Biochemist: What is the target, and where does the binder sit?

Structural biologist: It is a bacterial protein containing a polymerase beta nucleotidyltransferase domain. The binder, a nanobody, sits across helices, strands and loops, mostly near the target's C-terminus. All structures and outcomes here are predictions, and experiments could disagree.

Biochemist: The target sequence is: MVKDKAIIINKIKKYIKALEKNITIHKVILYGSWASGKPDEFSDIDLAIFSPNFGKHRLKELQLLSKLSWEIDESIEAVPYSSDTLLTQNPKNFAYKIIKTGETIYDKAVKH

The starting nanobody, numbered sequentially rather than by an antibody scheme, is: EVQLVESGGGLVQAGGSLRLSCVASGITISDRIMAWYRQPPGNERDWVATIYLLLTQYADSVKGRFTVSRDNAKNTLYLQMNSLEPEDTATYYCWDFDDDIWGQGTLVTVSS

Backbone model:
Amino acid sequence: MVKDKAIIINKIKKYIKALEKNITIHKVILYGSWASGKPDEFSDIDLAIFSPNFGKHRLKELQLLSKLSWEIDESIEAVPYSSDTLLTQNPKNFAYKIIKTGETIYDKAVKH
Amino acid sequence: EVQLVESGGGLVQAGGSLRLSCVASGITISDRIMAWYRQPPGNERDWVATIYLLLTQYADSVKGRFTVSRDNAKNTLYLQMNSLEPEDTATYYCWDFDDDIWGQGTLVTVSS
Repeated sequence: MVKDKAIIINKIKKYIKALEKNITIHKVILYGSWASGKPDEFSDIDLAIFSPNFGKHRLKELQLLSKLSWEIDESIEAVPYSSDTLLTQNPKNFAYKIIKTGETIYDKAVKH
Repeated sequence: EVQLVESGGGLVQAGGSLRLSCVASGITISDRIMAWYRQPPGNERDWVATIYLLLTQYADSVKGRFTVSRDNAKNTLYLQMNSLEPEDTATYYCWDFDDDIWGQGTLVTVSS
């Protein structure tokens, strides 16, 4: 069963709100099948999380992201990135591809 | 219509300084990733600097001599270039990474 994208976006926003209680978030980018428009009933919600608090303690960072996935929606697969990675100009870097082609769900730079 | 217009280039002696400006219209520069590139005569465009929020990164060749900044009220991106060397001679371009939009460039010539 293919989930409605609007429902997925709402779950991502809940995830971001919970995560902001623990870290500062600069940017959250949806990538993978949900961003490309070809998800199936088993598709994970692939998120890249860019934070100034990430980059030094990868295991603890993964544990935080996984705990929140368990609490909110187990299909959320979040990957932690240091915010410095947002500035990469190397097109062979996988993060560059995510930043260039993914769907931005949250951006601290954008005013409301 | 999105436009980026660079200015501030010119002829300068080695060891001198220049400040380049990039005035944007149709976008808000403070809500995205922005960059400076340069194209030396007869060469490819080279990355110079990138800015997002309060984060900056620089090419090794300019680190410590060049500073990227912006004035959000004027919607303007700056490149302060100090201790200029003849190797800095190039056409300098402002780039909106998010929308893949380039300015027309401003020529900097550094004479010995």

Every swap is in the nanobody, and each mutant is built on and compared with the running best. What about I33M+Y52H?

Structural biologist: I33 in CDR1 grazes target L86 and I99. Y52 in CDR2 rests against target H26, L86 and A109, and hydrogen-bonds to D107 and the H26 backbone. The pair is a large predicted loss, with no reliable pose. Histidine may lack tyrosine's reach, though either swap could be responsible.

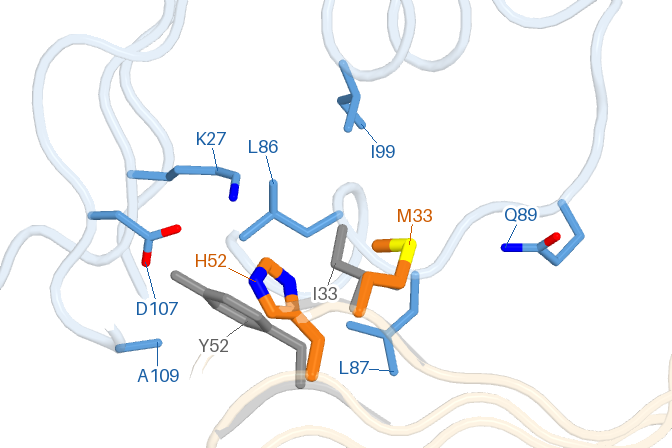
I33M+Y52H near target L86, I99 and D107, with old side chains gray, new ones orange and target residues blue. Dashes in these pictures mark polar contacts in a single prediction; the text counts only contacts that most of the models share.

Biochemist: And I51V+D100Y?

Structural biologist: I51 in CDR2 brushes target L87, and D100 in CDR3 brushes target K100. This mutant is far less likely to bind, by the model, and has no settled position. Removing an acid near a lysine could matter, but the effects are entangled.

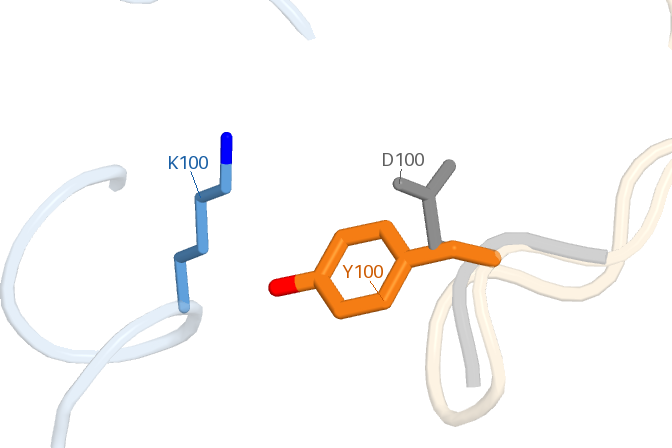
D100Y beside target K100.

Biochemist: What does Y52S+F97N do?

Structural biologist: It replaces Y52, with its hydrogen bonds to target H26 and D107, and F97 in CDR3, which lies against target Y96, I99 and K100. It is predicted to be very harmful. No dependable complex forms, plausibly because small polar groups cannot cover the surface of two aromatic rings.

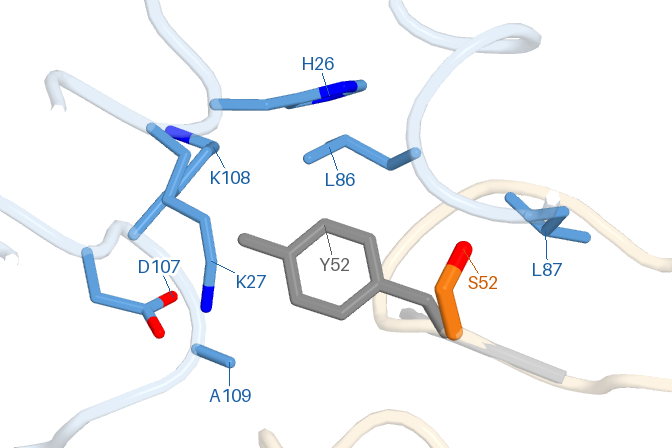
Y52S amid target H26, L86, D107 and A109.

Biochemist: How about Q57F+D100P?

Structural biologist: Q57 in CDR2 touches target L87 and hydrogen-bonds to the D84 backbone, while D100 lies near target K100. The mutant is far inferior by the score. The nanobody docks differently, with F57 against target I23, N53, F54 and L64, and P100 making no stable contact. Either the lost polar groups or proline's rigidity might disfavor the original pose.

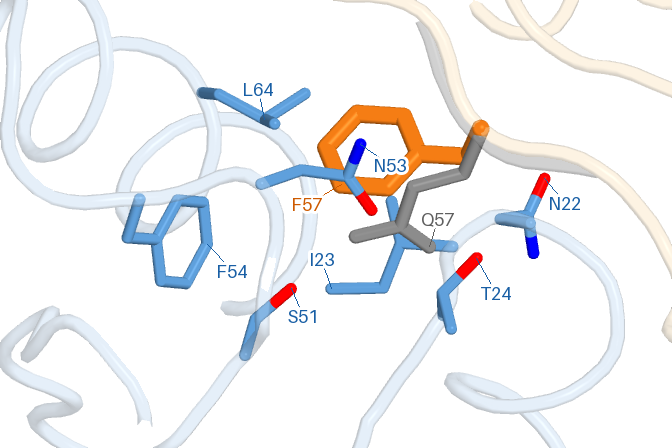
Q57F with target I23, N53, F54 and L64.

Biochemist: What happens with F97V?

Structural biologist: F97 contacts target Y96, I99 and K100, and its backbone hydrogen-bonds to K100. The swap brings a large predicted loss and no trustworthy pose. Valine is still hydrophobic, so the patch probably needs the ring's size and flat face.

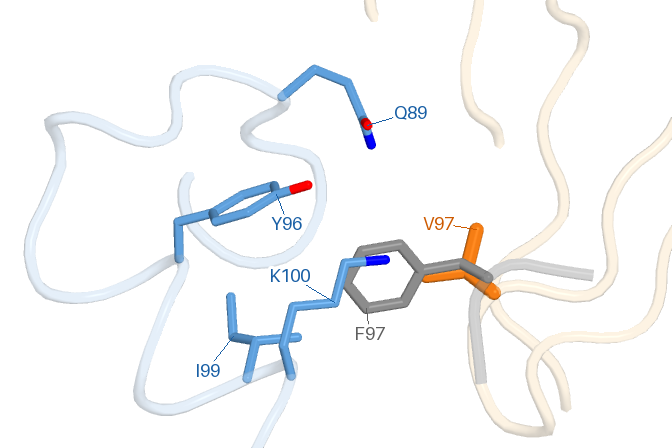
F97V near target Y96, I99 and K100.

Biochemist: And Y52D?

Structural biologist: Y52 links target H26 and D107 while covering L86 and A109. Aspartate is predicted to be very harmful, leaving the placement uncertain. It loses the ring and would bring negative charge toward target D107. Lost shape and reach could also explain the histidine and serine mutants.

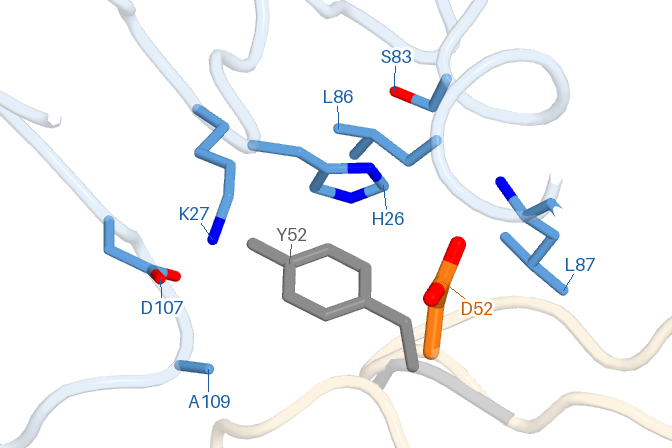
Y52D among target H26, L86 and D107.

Biochemist: What about D100Y by itself?

Structural biologist: D100 only just reaches target K100. The mutant is much less likely to bind, by the model, and lacks a reliable pose. So this swap suffices for a loss without I51V. The acid may supply electrostatic attraction even with little direct contact.

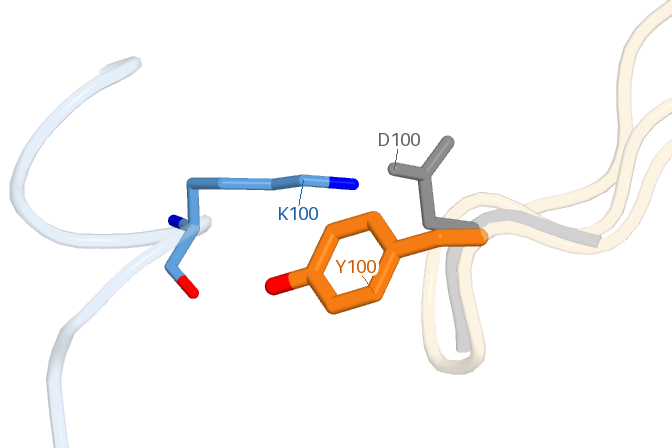
D100Y alongside target K100.

Biochemist: How does S30I fare?

Structural biologist: S30 in CDR1 skims target A109. Isoleucine is far inferior by the score, with no convincing docking. Such a faint contact does not explain that, though a branched side chain might disturb the loop.

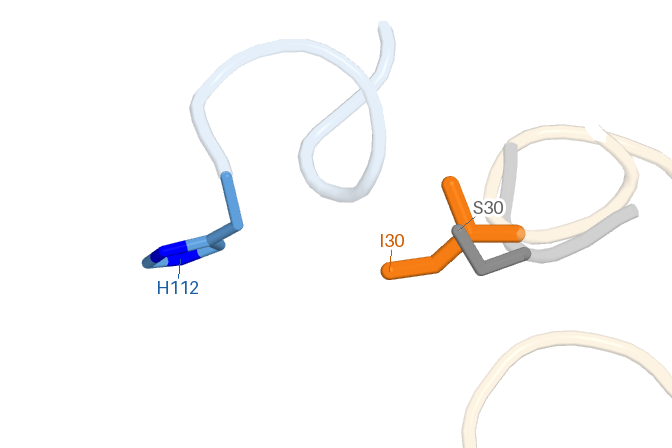
S30I near target H112.

Biochemist: And Y52D+T56V?

Structural biologist: Y52 hydrogen-bonds to target H26 and D107, and T56 in CDR2 grazes target L87. Together they give a large predicted loss and no settled pose. Y52D does that alone, so we learn little about valine here.

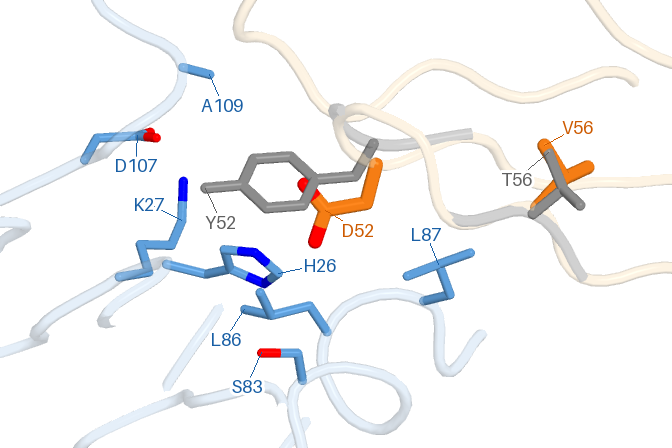
Y52D+T56V by target H26, L87 and D107.

Biochemist: What about L55I?

Structural biologist: L55 in CDR2 sits against S83 and L87 on a target helix. The swap is predicted to be very harmful, and no clear pose emerges. Isoleucine is the same size but branches nearer the backbone, so shape probably matters for the contact or the loop's conformation.

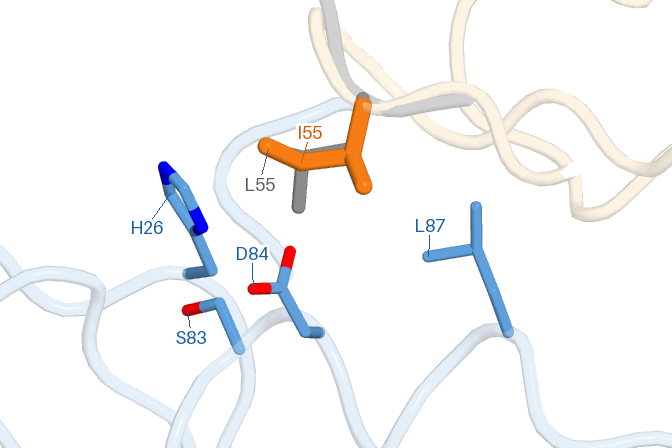
L55I next to target S83 and L87.

Biochemist: And D31E?

Structural biologist: D31 in CDR1 rests on target A109 and V110. Glutamate is predicted to be harmless, with about the same result, and is not kept. E31 touches only V110. A longer acid seems to offer this nonpolar spot nothing extra.

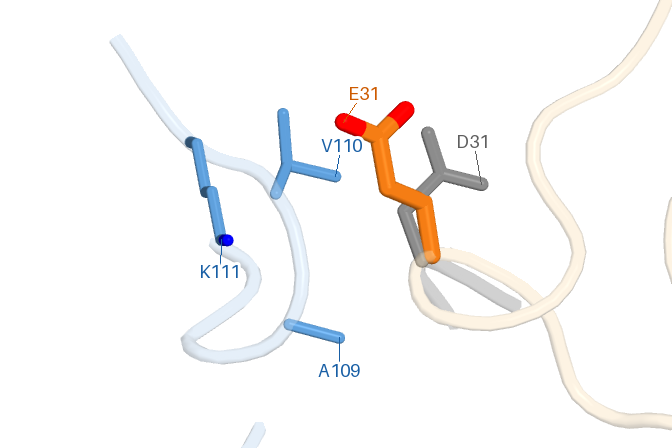
D31E beside target A109 and V110.

Biochemist: What does W95H do?

Structural biologist: W95, at the base of CDR3, lightly touches target Q89, Y96 and K100. The mutant is less likely to bind, by the model. H95 brushes only K100, while nanobody D98 and D100 gain salt bridges to target K27 and K100, respectively. Those apparently cannot compensate for losing the larger ring, which may support the loop.

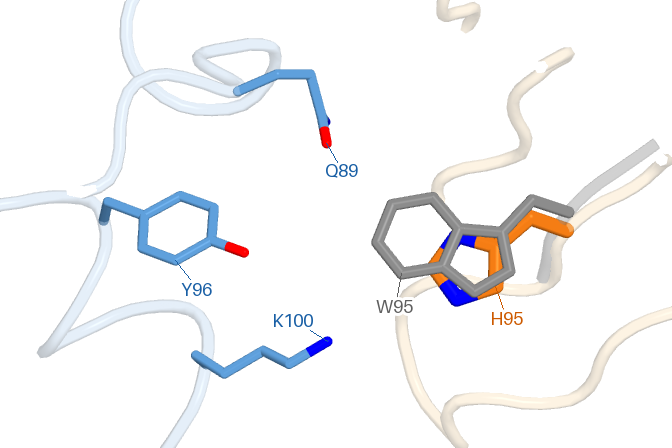
W95H near target Q89, Y96 and K100.

Biochemist: How about Y52G+L55T?

Structural biologist: Y52 spans target H26 and D107, and L55 contacts target S83 and L87. This is a predicted loss. The nanobody adopts another pose, with T55 against target N53 and G52 making no lasting contact. Shrinking both side chains probably removes what holds CDR2 at its original site.

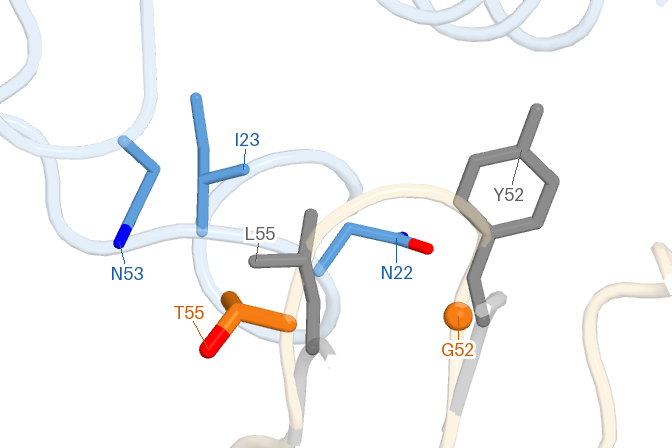
Y52G+L55T with target N22, I23 and N53.

Biochemist: And T50V+Y52S?

Structural biologist: T50 in CDR2 leans on target L87, beside Y52's contacts with L86 and A109. The mutant is far inferior by the score and has no dependable pose. Losing tyrosine is the likelier cause, given the other mutants there, but T50V is not isolated.

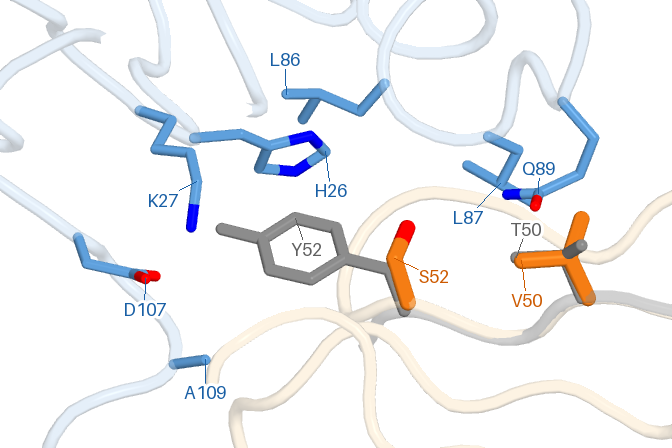
T50V+Y52S around target L86, L87 and D107.

Biochemist: What about L54S+Q57K?

Structural biologist: L54 in CDR2 has no stable target contact, while Q57 touches target L87 and hydrogen-bonds to the D84 backbone. The pair is a predicted gain and becomes the running best. S54 stays out of contact, and K57 keeps L87 but loses the hydrogen bond. Lysine may suit the nearby acidic D84, though no salt bridge appears, and serine may suit an exposed position. Neither can take sole credit.

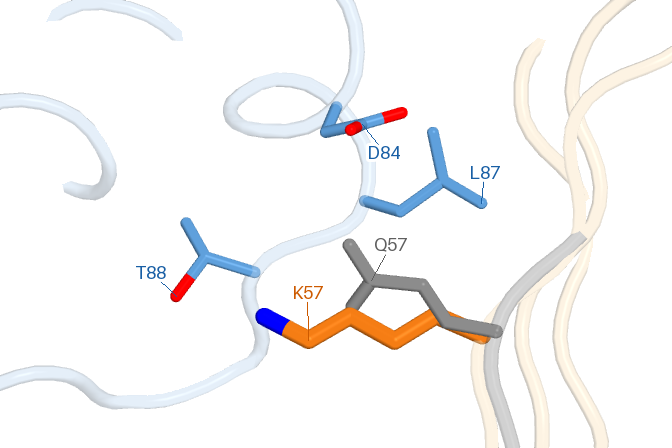
Q57K by target D84, L87 and T88.

Biochemist: And D31T on that background?

Structural biologist: D31 now rests on target V110 only. Threonine is predicted to be helpful and joins the running best. T31 keeps that contact, and nanobody I33 and Y52 both gain contact with target K27. Since glutamate made little difference, dropping the charge and adding a methyl group may be what suits this spot.

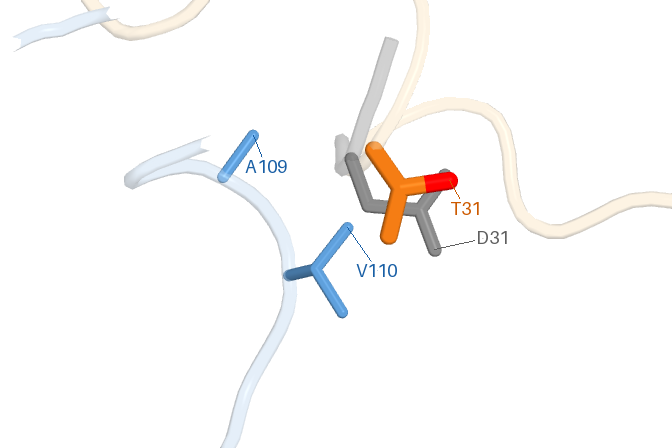
D31T beside target A109 and V110.

Biochemist: What does L55W+W95D do?

Structural biologist: L55 lies against target S83 and L87, and W95 grazes target Q89, Y96 and K100. This mutant is far less likely to bind, by the model, with no reliable placement. Tryptophan could crowd the helix, or aspartate could leave CDR3 unsupported.

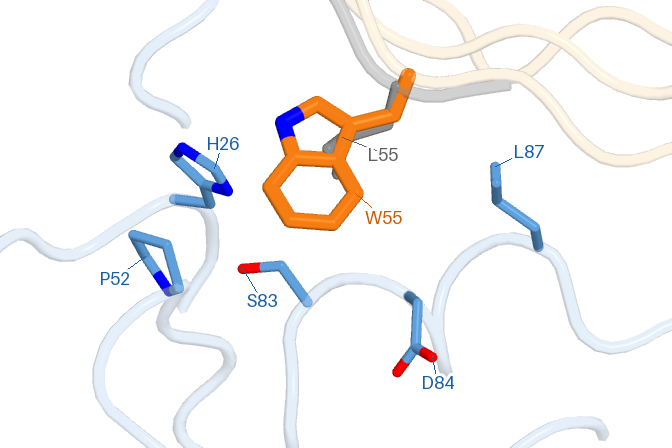
L55W near target S83, D84 and L87.

Biochemist: And R32K?

Structural biologist: R32 in CDR1 makes no consistent target contact. The mutant is superior by the score and becomes the running best. K32 also stays clear, while nanobody F97 gains contact with target Q89. The charge is unchanged, and the effect seems indirect, with no clear explanation in the contacts.

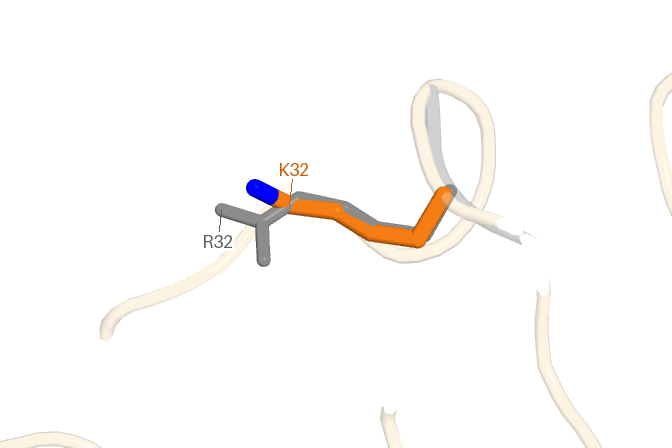
R32K, with no target residue close enough to draw.

Biochemist: How about T50H+Y52D?

Structural biologist: T50 touches target L87. Y52 now contacts target H26, K27, L86 and A109, keeping both hydrogen bonds. The pair is a large predicted loss, without a credible pose. Y52D was enough for that on the starting design, so histidine's share is unknown.

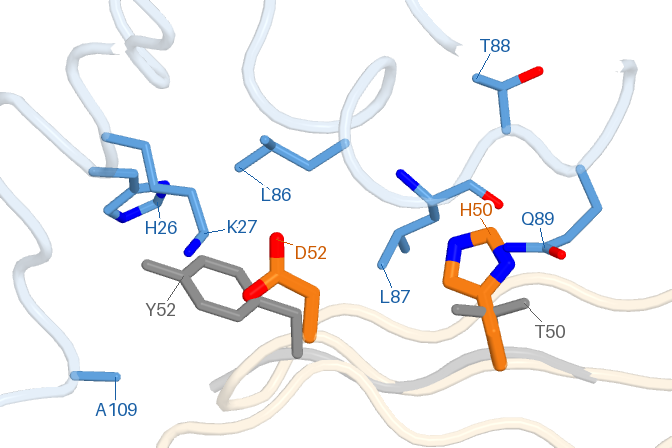
T50H+Y52D among target H26, K27, L86 and L87.

Biochemist: Which design is best overall?

Structural biologist: The one carrying D31T+R32K+L54S+Q57K. It is far superior to the start by the score, and its interface is confidently predicted. Its sequence is: EVQLVESGGGLVQAGGSLRLSCVASGITISTKIMAWYRQPPGNERDWVATIYLSLTKYADSVKGRFTVSRDNAKNTLYLQMNSLEPEDTATYYCWDFDDDIWGQGTLVTVSS

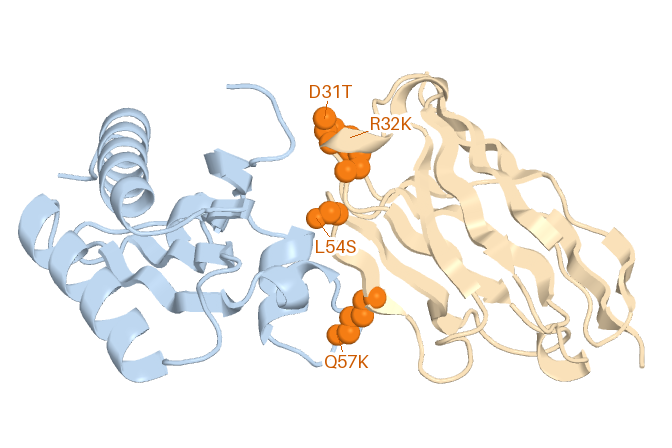
The final complex, with the target pale blue, the nanobody pale orange and the changed side chains as orange spheres.

Biochemist: So what does this target want from a binder?

Structural biologist: The predictions favor two aromatic anchors. Nanobody Y52 provides a ring against target H26, K27, L86 and A109, with hydrogen bonds to H26 and D107. Nanobody F97 covers target Q89, Y96, I99 and K100. Beside it, the large ring of W95 rests on target K100, and the acid of D100 forms a salt bridge with that lysine.

Around these, nanobody T50, L55 and K57 gather on target L87, with leucine's shape preferred at 55. Nanobody L53 meets target H26, K108 and A109, and framework Y37 and W47 hold target Q89, though those three are untested. The predicted gains come at the edges: neutral threonine against target V110, lysine at nanobody position 32, and serine at 54 paired with lysine at 57.

The predictions argue against shrinking the aromatic residues, replacing the acid at nanobody position 100, or putting isoleucine at 30 or 55. They also caution against treating a light contact as dispensable, or an added salt bridge as a sure gain.